Researcher: The starting design is an 87-residue minibinder: PPPDLEITARVDGDDITFSLRLSDGGRVLRTASVTVSRRSLANEPFGALYAIARRFEEALDELEEEGYPPPDNYADDLLRVASEALQ

Its target is a helix-turn-helix transcriptional regulator from Actinomycetes, or possibly one domain of it: MSTSAHTLDTASTTEAATYLGLSPRTLEKWRSTGRGPVYARLGRRLIVYRFEDLDNWVMANRVGGESE

Computed backbone of the complex, before any changes:
């Protein structure tokens, strides 16, 4: 990911959206509806994703590629 | 309009002191600071960030009660400054 730096193991909503190729608004909507990657709420105004959880979410949402 | 937000970090050995400044047109409205260990931020970032957020969001909440909407860039700036402090 040549345009994104991961000098901390965690990502803001903005960084997570960039990492997934989505808008931050999409992630916000998914959080409000109980969908999307696992995240941590560390404050009333601080939502943090781990890149590991973003990767796990991508793998879990693959269709027709592996198991089953 | 939201206040201006400035988050900085000062590294002094094992200590990283995060400082928050909220201002309006150069007038300082609120400040806060939290010191965490470099090791805790690197190895247990959720706990360290929680401690910082608890303190900083108290200041944001106080200004919101006074009619200042919270800055949109708070989370992005905090994580950016924390990442830079670990370099």
């Amino acid at each position: 990911m040549s345009t994104s730096a991961h000098t901390l193991d965690t990502a803001s909503t903005t960084e997570a959206a960039t990492y997934l190729g989505l808008s931050p608004r999409t992630l916000e909507k998914w959080r409000s509806t109980g969908r999307g990657p696992v995240y941590a709420r560390l404050g009333r105004r601080l939502i943090v994703y781990r890149f590991e959880d973003l990767d796990n979410w991508v793998m879990a949402n693959r269709v027709g590629g592996e198991s089953e | 309009p939201p206040p201006d937000l400035e988050i900085t970090a000062r590294v002094d050995g094992d200590d990283i002191t995060f400082s928050l400044r909220l201002s309006d047109g150069g007038r300082v409205l609120r400040t806060a600071s939290v010191t965490v260990s470099r090791r805790s931020l690197a190895n247990e970032p959720f706990g360290a960030l929680y401690a910082i957020a608890r303190r900083f969001e108290e200041a944001l909440d106080e200004l919101e009660e006074e009619g200042y909407p919270p800055p949109d860039n708070y989370a992005d700036d905090l994580l950016r400054v924390a990442s830079e402090a670990l370099q």

How does the binder sit on the target?

Modeller: All structures and binding effects here are computed predictions, with no experimental measurements behind them. The binder uses helices 2 and 3. Its F46, L49, Y50, A53 and L79 cover a hydrophobic strand surface formed by target L42, L46 and V48. Its acidic E57, D61 and E64 meet the loop carrying target R44 and R45, while the end of helix 3 rests on target L8.

Researcher: Take that as the working design. What do the swaps A53N and Y74Q do? Binder A53 touches target L46, and binder Y74 lies against target R45.

Modeller: Predicted affinity is lower. N53 keeps its contact and hydrogen-bonds to the backbone of target L42, but Q74 only grazes target R45, and binder L49 leaves target L42. The added bond may not repay the lost packing.

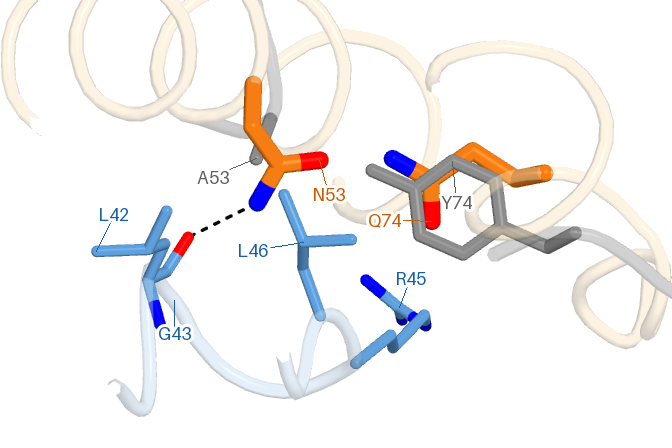
A53N and Y74Q near target L42, R45 and L46, with old side chains gray, new ones orange and target residues blue. Each close-up shows one of several predicted models, with close polar atoms joined by dashes; the description keeps to bonds found in a majority of the models.

Researcher: What about L79M, in helix 3? The leucine contacts target A11, S12 and V48.

Modeller: It is predicted to be neutral, so leucine stays. Methionine keeps those partners and also reaches target T10 and L46. Its greater flexibility may offset the wider contact.

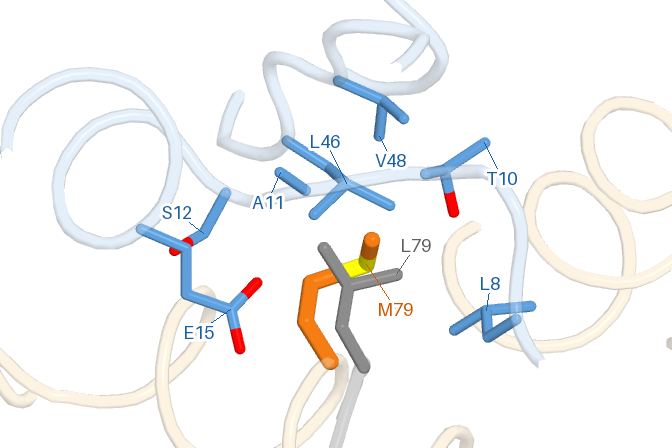
L79M among target T10, A11, S12, L46 and V48.

Researcher: Further along that helix, S83 rests on target L8. How does S83M fare?

Modeller: Predicted affinity is about the same, and the swap is not kept. Methionine also meets target L8, and its extra length finds no new partner.

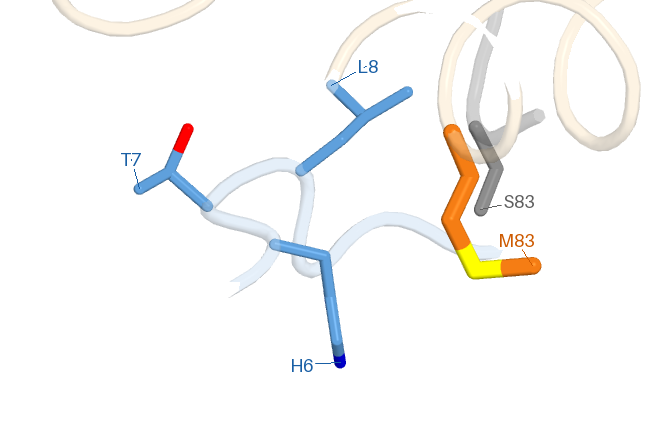
S83M beside target H6, T7 and L8.

Researcher: And R30K in strand 3 with E66R in helix 2? Neither original residue has a steady target contact.

Modeller: The pair is predicted to be neutral and is set aside. Neither replacement engages the target, which probably explains why even a charge reversal makes little difference.

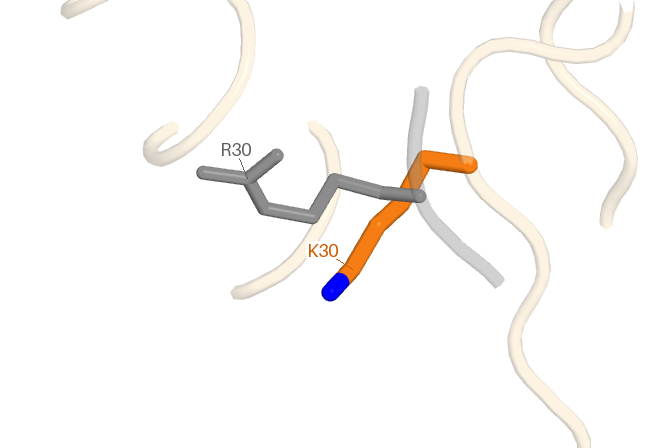
R30K, with no target residue near enough to draw.

Researcher: Consider F46R, E57A and D61F in helix 2. F46 covers target A40, L42, V48 and R50. E57 hydrogen-bonds to the target backbone from R44 to L46, and D61 forms salt bridges with target R44 and R45.

Modeller: This candidate is predicted to be strongly deleterious, and it cannot be placed reliably on the target. Removing acids beside arginines and putting charge on a hydrophobic surface are both plausible causes, but their effects cannot be separated.

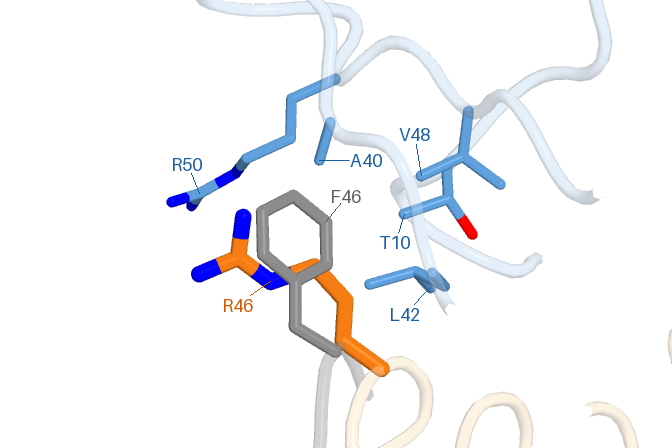
F46R with target A40, L42, V48 and R50.

Researcher: What of Y74W and L78V in helix 3? Y74 leans on target R45, while L78 just brushes target L46.

Modeller: Predicted affinity is far lower, with no dependable bound arrangement. Tryptophan may be too bulky here, or valine may weaken the helix, but there are no contacts to check either idea against.

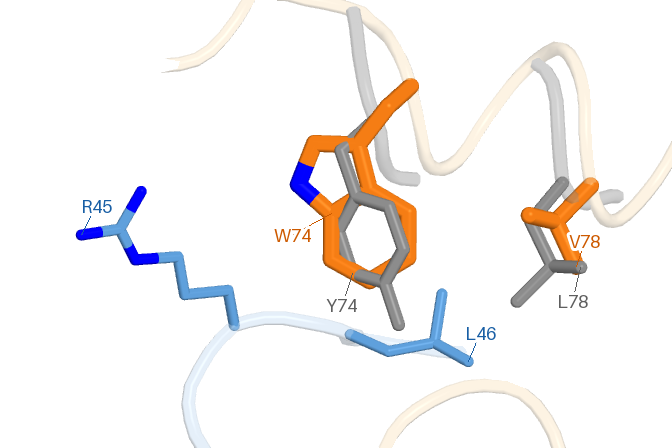
Y74W and L78V near target R45 and L46.

Researcher: In helix 2, Y50 touches target L42 and A53 touches target L46. What happens with Y50F and A53W?

Modeller: Together they are predicted to be highly deleterious, and the binder's position becomes uncertain. Tryptophan in an alanine's space could crowd the interface, although losing the tyrosine hydroxyl may also matter.

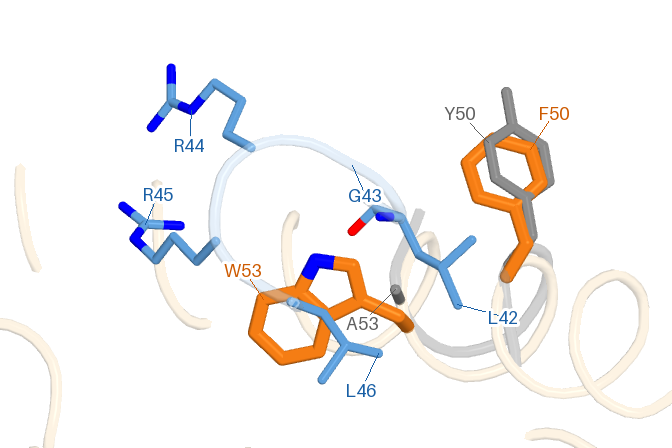
A53W and Y50F beside the target stretch from L42 to L46.

Researcher: Back in helix 3, what does S83A do where the serine meets target L8?

Modeller: It is predicted to be neutral, and serine stays. Alanine hardly reaches target L8. Since neither lengthening nor trimming this side chain matters much, that contact probably contributes little.

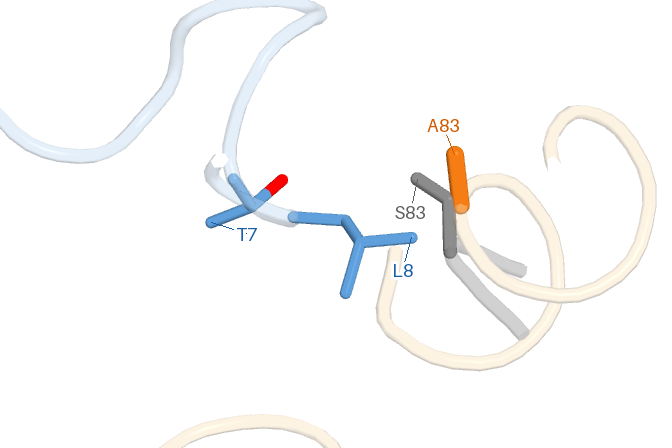
S83A next to target T7 and L8.

Researcher: How about A42D, F46L and Y74F? A42, in helix 1, has no steady partner. F46 spans target A40, L42, V48 and R50, and binder Y74 meets target R45.

Modeller: This candidate has lower predicted affinity, so the starting sequence remains the working design. D42 skims target H6, and F74 still meets target R45. The new leucine retains only target L42 and V48, and binder L49 loses target L42. Altered packing or the missing tyrosine hydroxyl may contribute, though no swap is isolated.

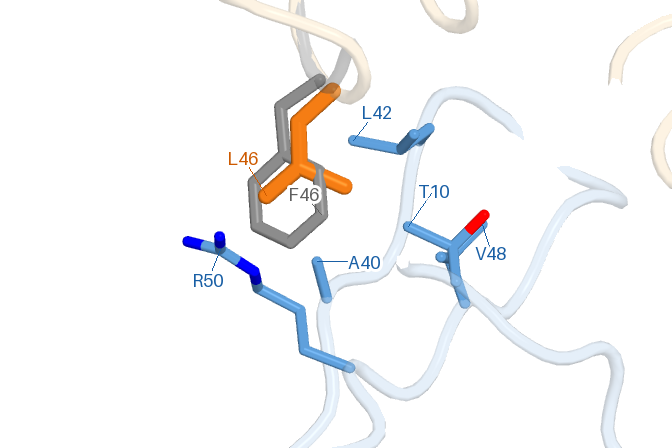
F46L with target A40, L42, V48 and R50.

Researcher: Suppose E57D is paired with L79M. E57 bonds to the backbone of target R44, R45 and L46, and binder L79 contacts target A11, S12 and V48.

Modeller: Predicted affinity is higher, and both swaps enter the working design. Of those backbone bonds, D57 keeps only the one to target R44, but it gains a salt bridge with target R45. M79 again adds target T10 and L46. Packing shifts elsewhere too, with binder Y50 reaching target G43 while binder F46 and L49 leave target L42. Since L79M alone looks neutral, the shorter acid probably places its charge better, perhaps helped by the methionine.

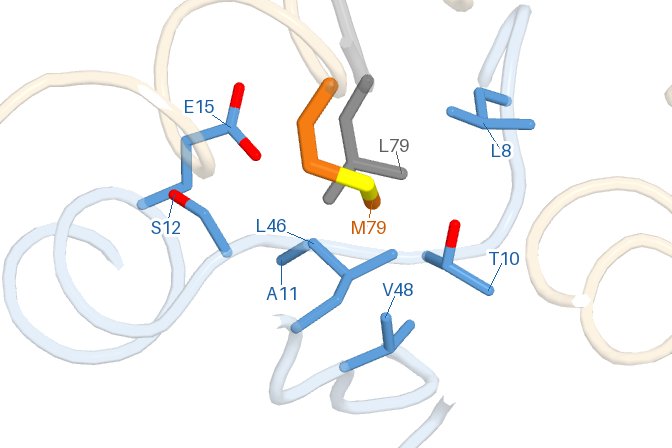
L79M surrounded by target T10, A11, S12, L46 and V48.

Researcher: From there, what do L41R, L49N and D57E do? Binder L41, in helix 1, rests on target L8, binder L49 touches target V48, and D57 engages target R44 and R45.

Modeller: Predicted affinity is much lower, and no reliable complex emerges. Restoring glutamate may undo the recent gain, but the starting design docks with glutamate there. That suggests that turning the two interface leucines into charged or polar residues adds to the damage.

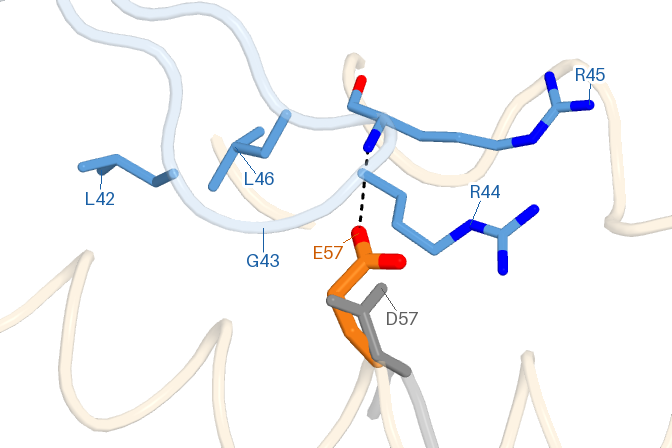
D57E beside target G43, R44, R45 and L46.

Researcher: And P45N, F46T and M79N? In helix 2, P45 touches target T10, and F46 now covers target T10, A40, V48 and R50. Binder M79 lies against target T10, A11, S12, L46 and V48.

Modeller: The combination is predicted to be deleterious. N45 meets target L8 and D9, bonding to the latter's backbone. T46 touches only target L42, and N79 keeps target A11 while hydrogen-bonding to target E15. Both of these positions give up target V48, so the new polar bonds may be a poor exchange for hydrophobic cover.

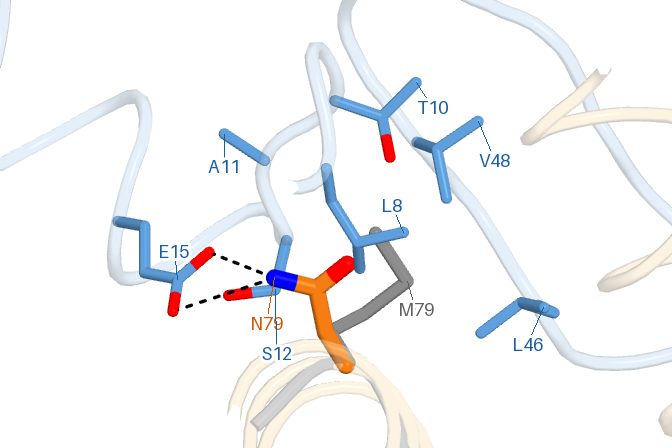
M79N near target A11, S12, E15, L46 and V48.

Researcher: What about the helix 3 neighbours Y74F and A75L? Y74 lies along target R45, and A75 makes only glancing contact with target S12, R45 and L46.

Modeller: This pair is predicted to be strongly deleterious, with no trustworthy placement on the target. An earlier candidate containing Y74F still docks, so crowding by the larger leucine is the likelier cause, although the loss of the hydroxyl could share the blame.

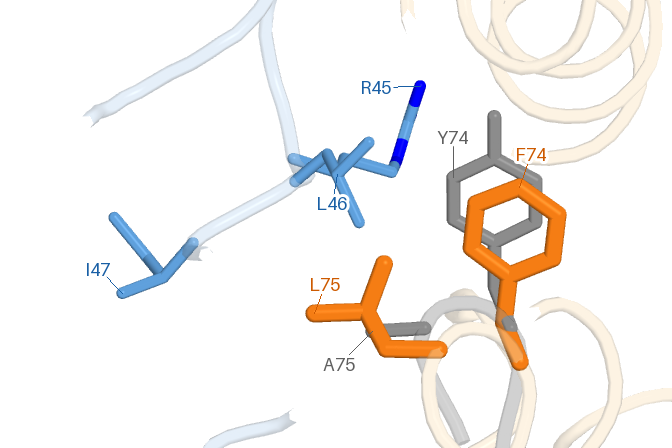
A75L and Y74F near target R45, L46 and I47.

Researcher: How does D57Q fare alone? The aspartate bonds to the backbone of target R44 and forms a salt bridge with target R45.

Modeller: Predicted affinity is far lower, so aspartate stays. Glutamine keeps the backbone bond but, being uncharged, cannot make the salt bridge. Binder E64 gains a bridge to target R44 and binder P70 returns to target R45, without making up the difference. The negative charge at position 57 appears to matter greatly.

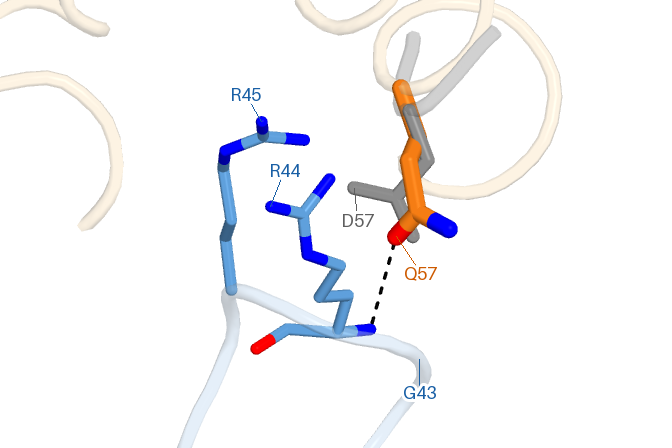
D57Q facing target G43, R44 and R45.

Researcher: Consider D15E, F46V and S83T. Binder D15, in strand 2, has no steady target partner. F46 covers target T10, A40, V48 and R50, and binder S83 now only skims target T7 and L8.

Modeller: The candidate is predicted to be beneficial, and all three swaps join the working design. Binder E15 still has no steady partner, V46 sits against target L42 and R50, and T83 settles on target T7. Binder M79 also reaches target L8, while binder Y50 and D76 lose their packing against target G43 and T14, respectively. The compact, branched side chains at 46 and 83 may seat the helices better, but no single swap can be credited.

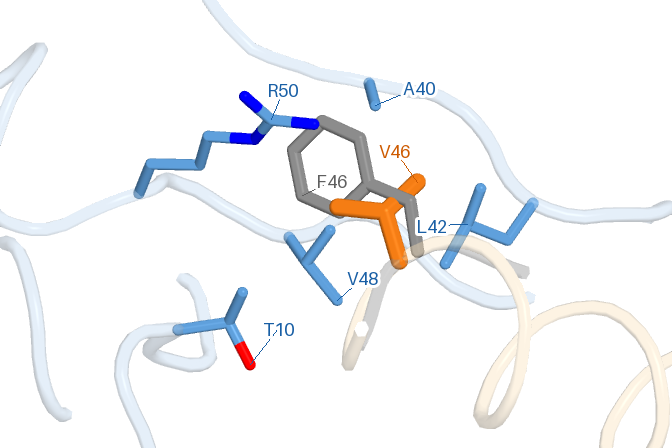
F46V among target T10, A40, L42, V48 and R50.

Researcher: What does L60A do? That leucine, in helix 2, lies against target R45.

Modeller: Predicted affinity is higher, and the swap is kept. Alanine still touches target R45, and binder D57 gains packing and a backbone hydrogen bond with that arginine. Binder L49 reaches target T10, while binder M79 leaves target L8, T10 and A11. The smaller side chain probably lets the arginine loop settle closer to the aspartate.

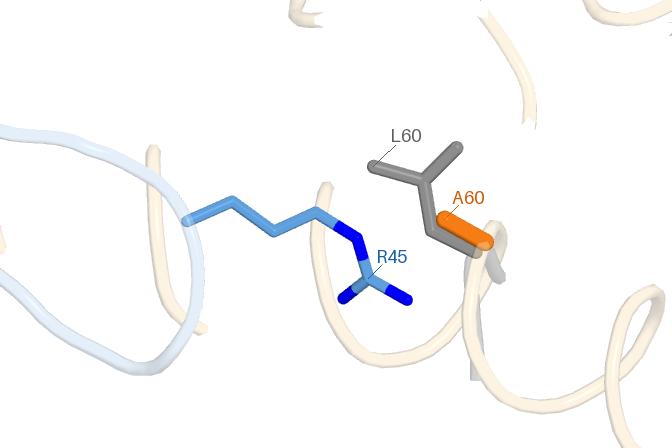
L60A against target R45.

Researcher: And A42E with D61G? Binder A42, in helix 1, just grazes target D9, while D61, in helix 2, forms salt bridges with target R44 and R45.

Modeller: They are predicted to be deleterious and are left out. E42 still only grazes target D9, and G61 has no steady contact. Binder D57 also loses its backbone bond with target R45, and binder A60 loses its contact there. The missing salt bridges are the likely cause, and glycine may loosen the helix, though an acid near target D9 could play a part too.

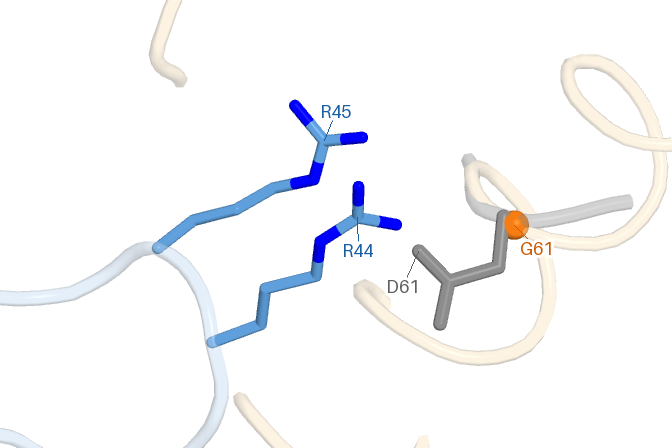
D61G beside target R44 and R45.

Researcher: Which design is best overall?

Modeller: The working design with D15E, F46V, E57D, L60A, L79M and S83T. Its predicted affinity is far higher than that of the start, and its interface is modelled with confidence. Its sequence is: PPPDLEITARVDGDEITFSLRLSDGGRVLRTASVTVSRRSLANEPVGALYAIARRFDEAADELEEEGYPPPDNYADDLMRVATEALQ

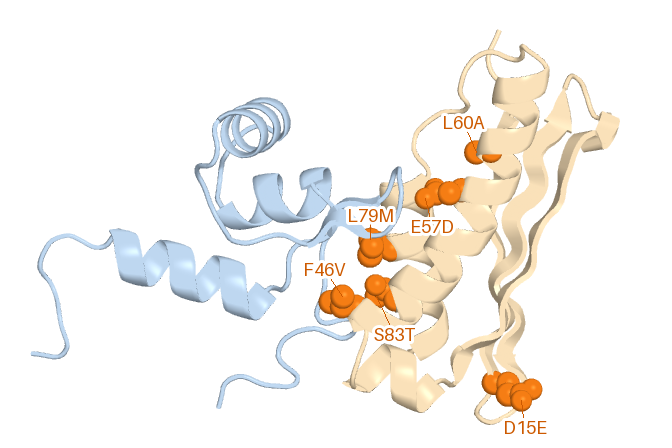
The whole final complex, with the target pale blue, the binder pale orange and the side chains that differ from the start as orange spheres.

Researcher: What does this target want from a binder?

Modeller: The predictions favor acids around target R44 and R45, with aspartate at binder position 57 supported by D61 and E64, a small alanine at 60, and tyrosine at 74 lying along the arginine. They also favor largely hydrophobic cover for target L42, L46 and V48, supplied by binder V46, Y50, A53 and M79. Binder L41, P45, L49, T83 and L86 hold the target's N-terminal loop, and binder D76 hydrogen-bonds to target S12 and T14.

The clearest thing to avoid is removing the charge at binder position 57. The predictions also disfavor losing the acid at 61, adding bulk at 53 or 75, replacing Y74, and putting polar or charged side chains at 41, 46, 49 or 79, though those cautions come from combined swaps and are less certain.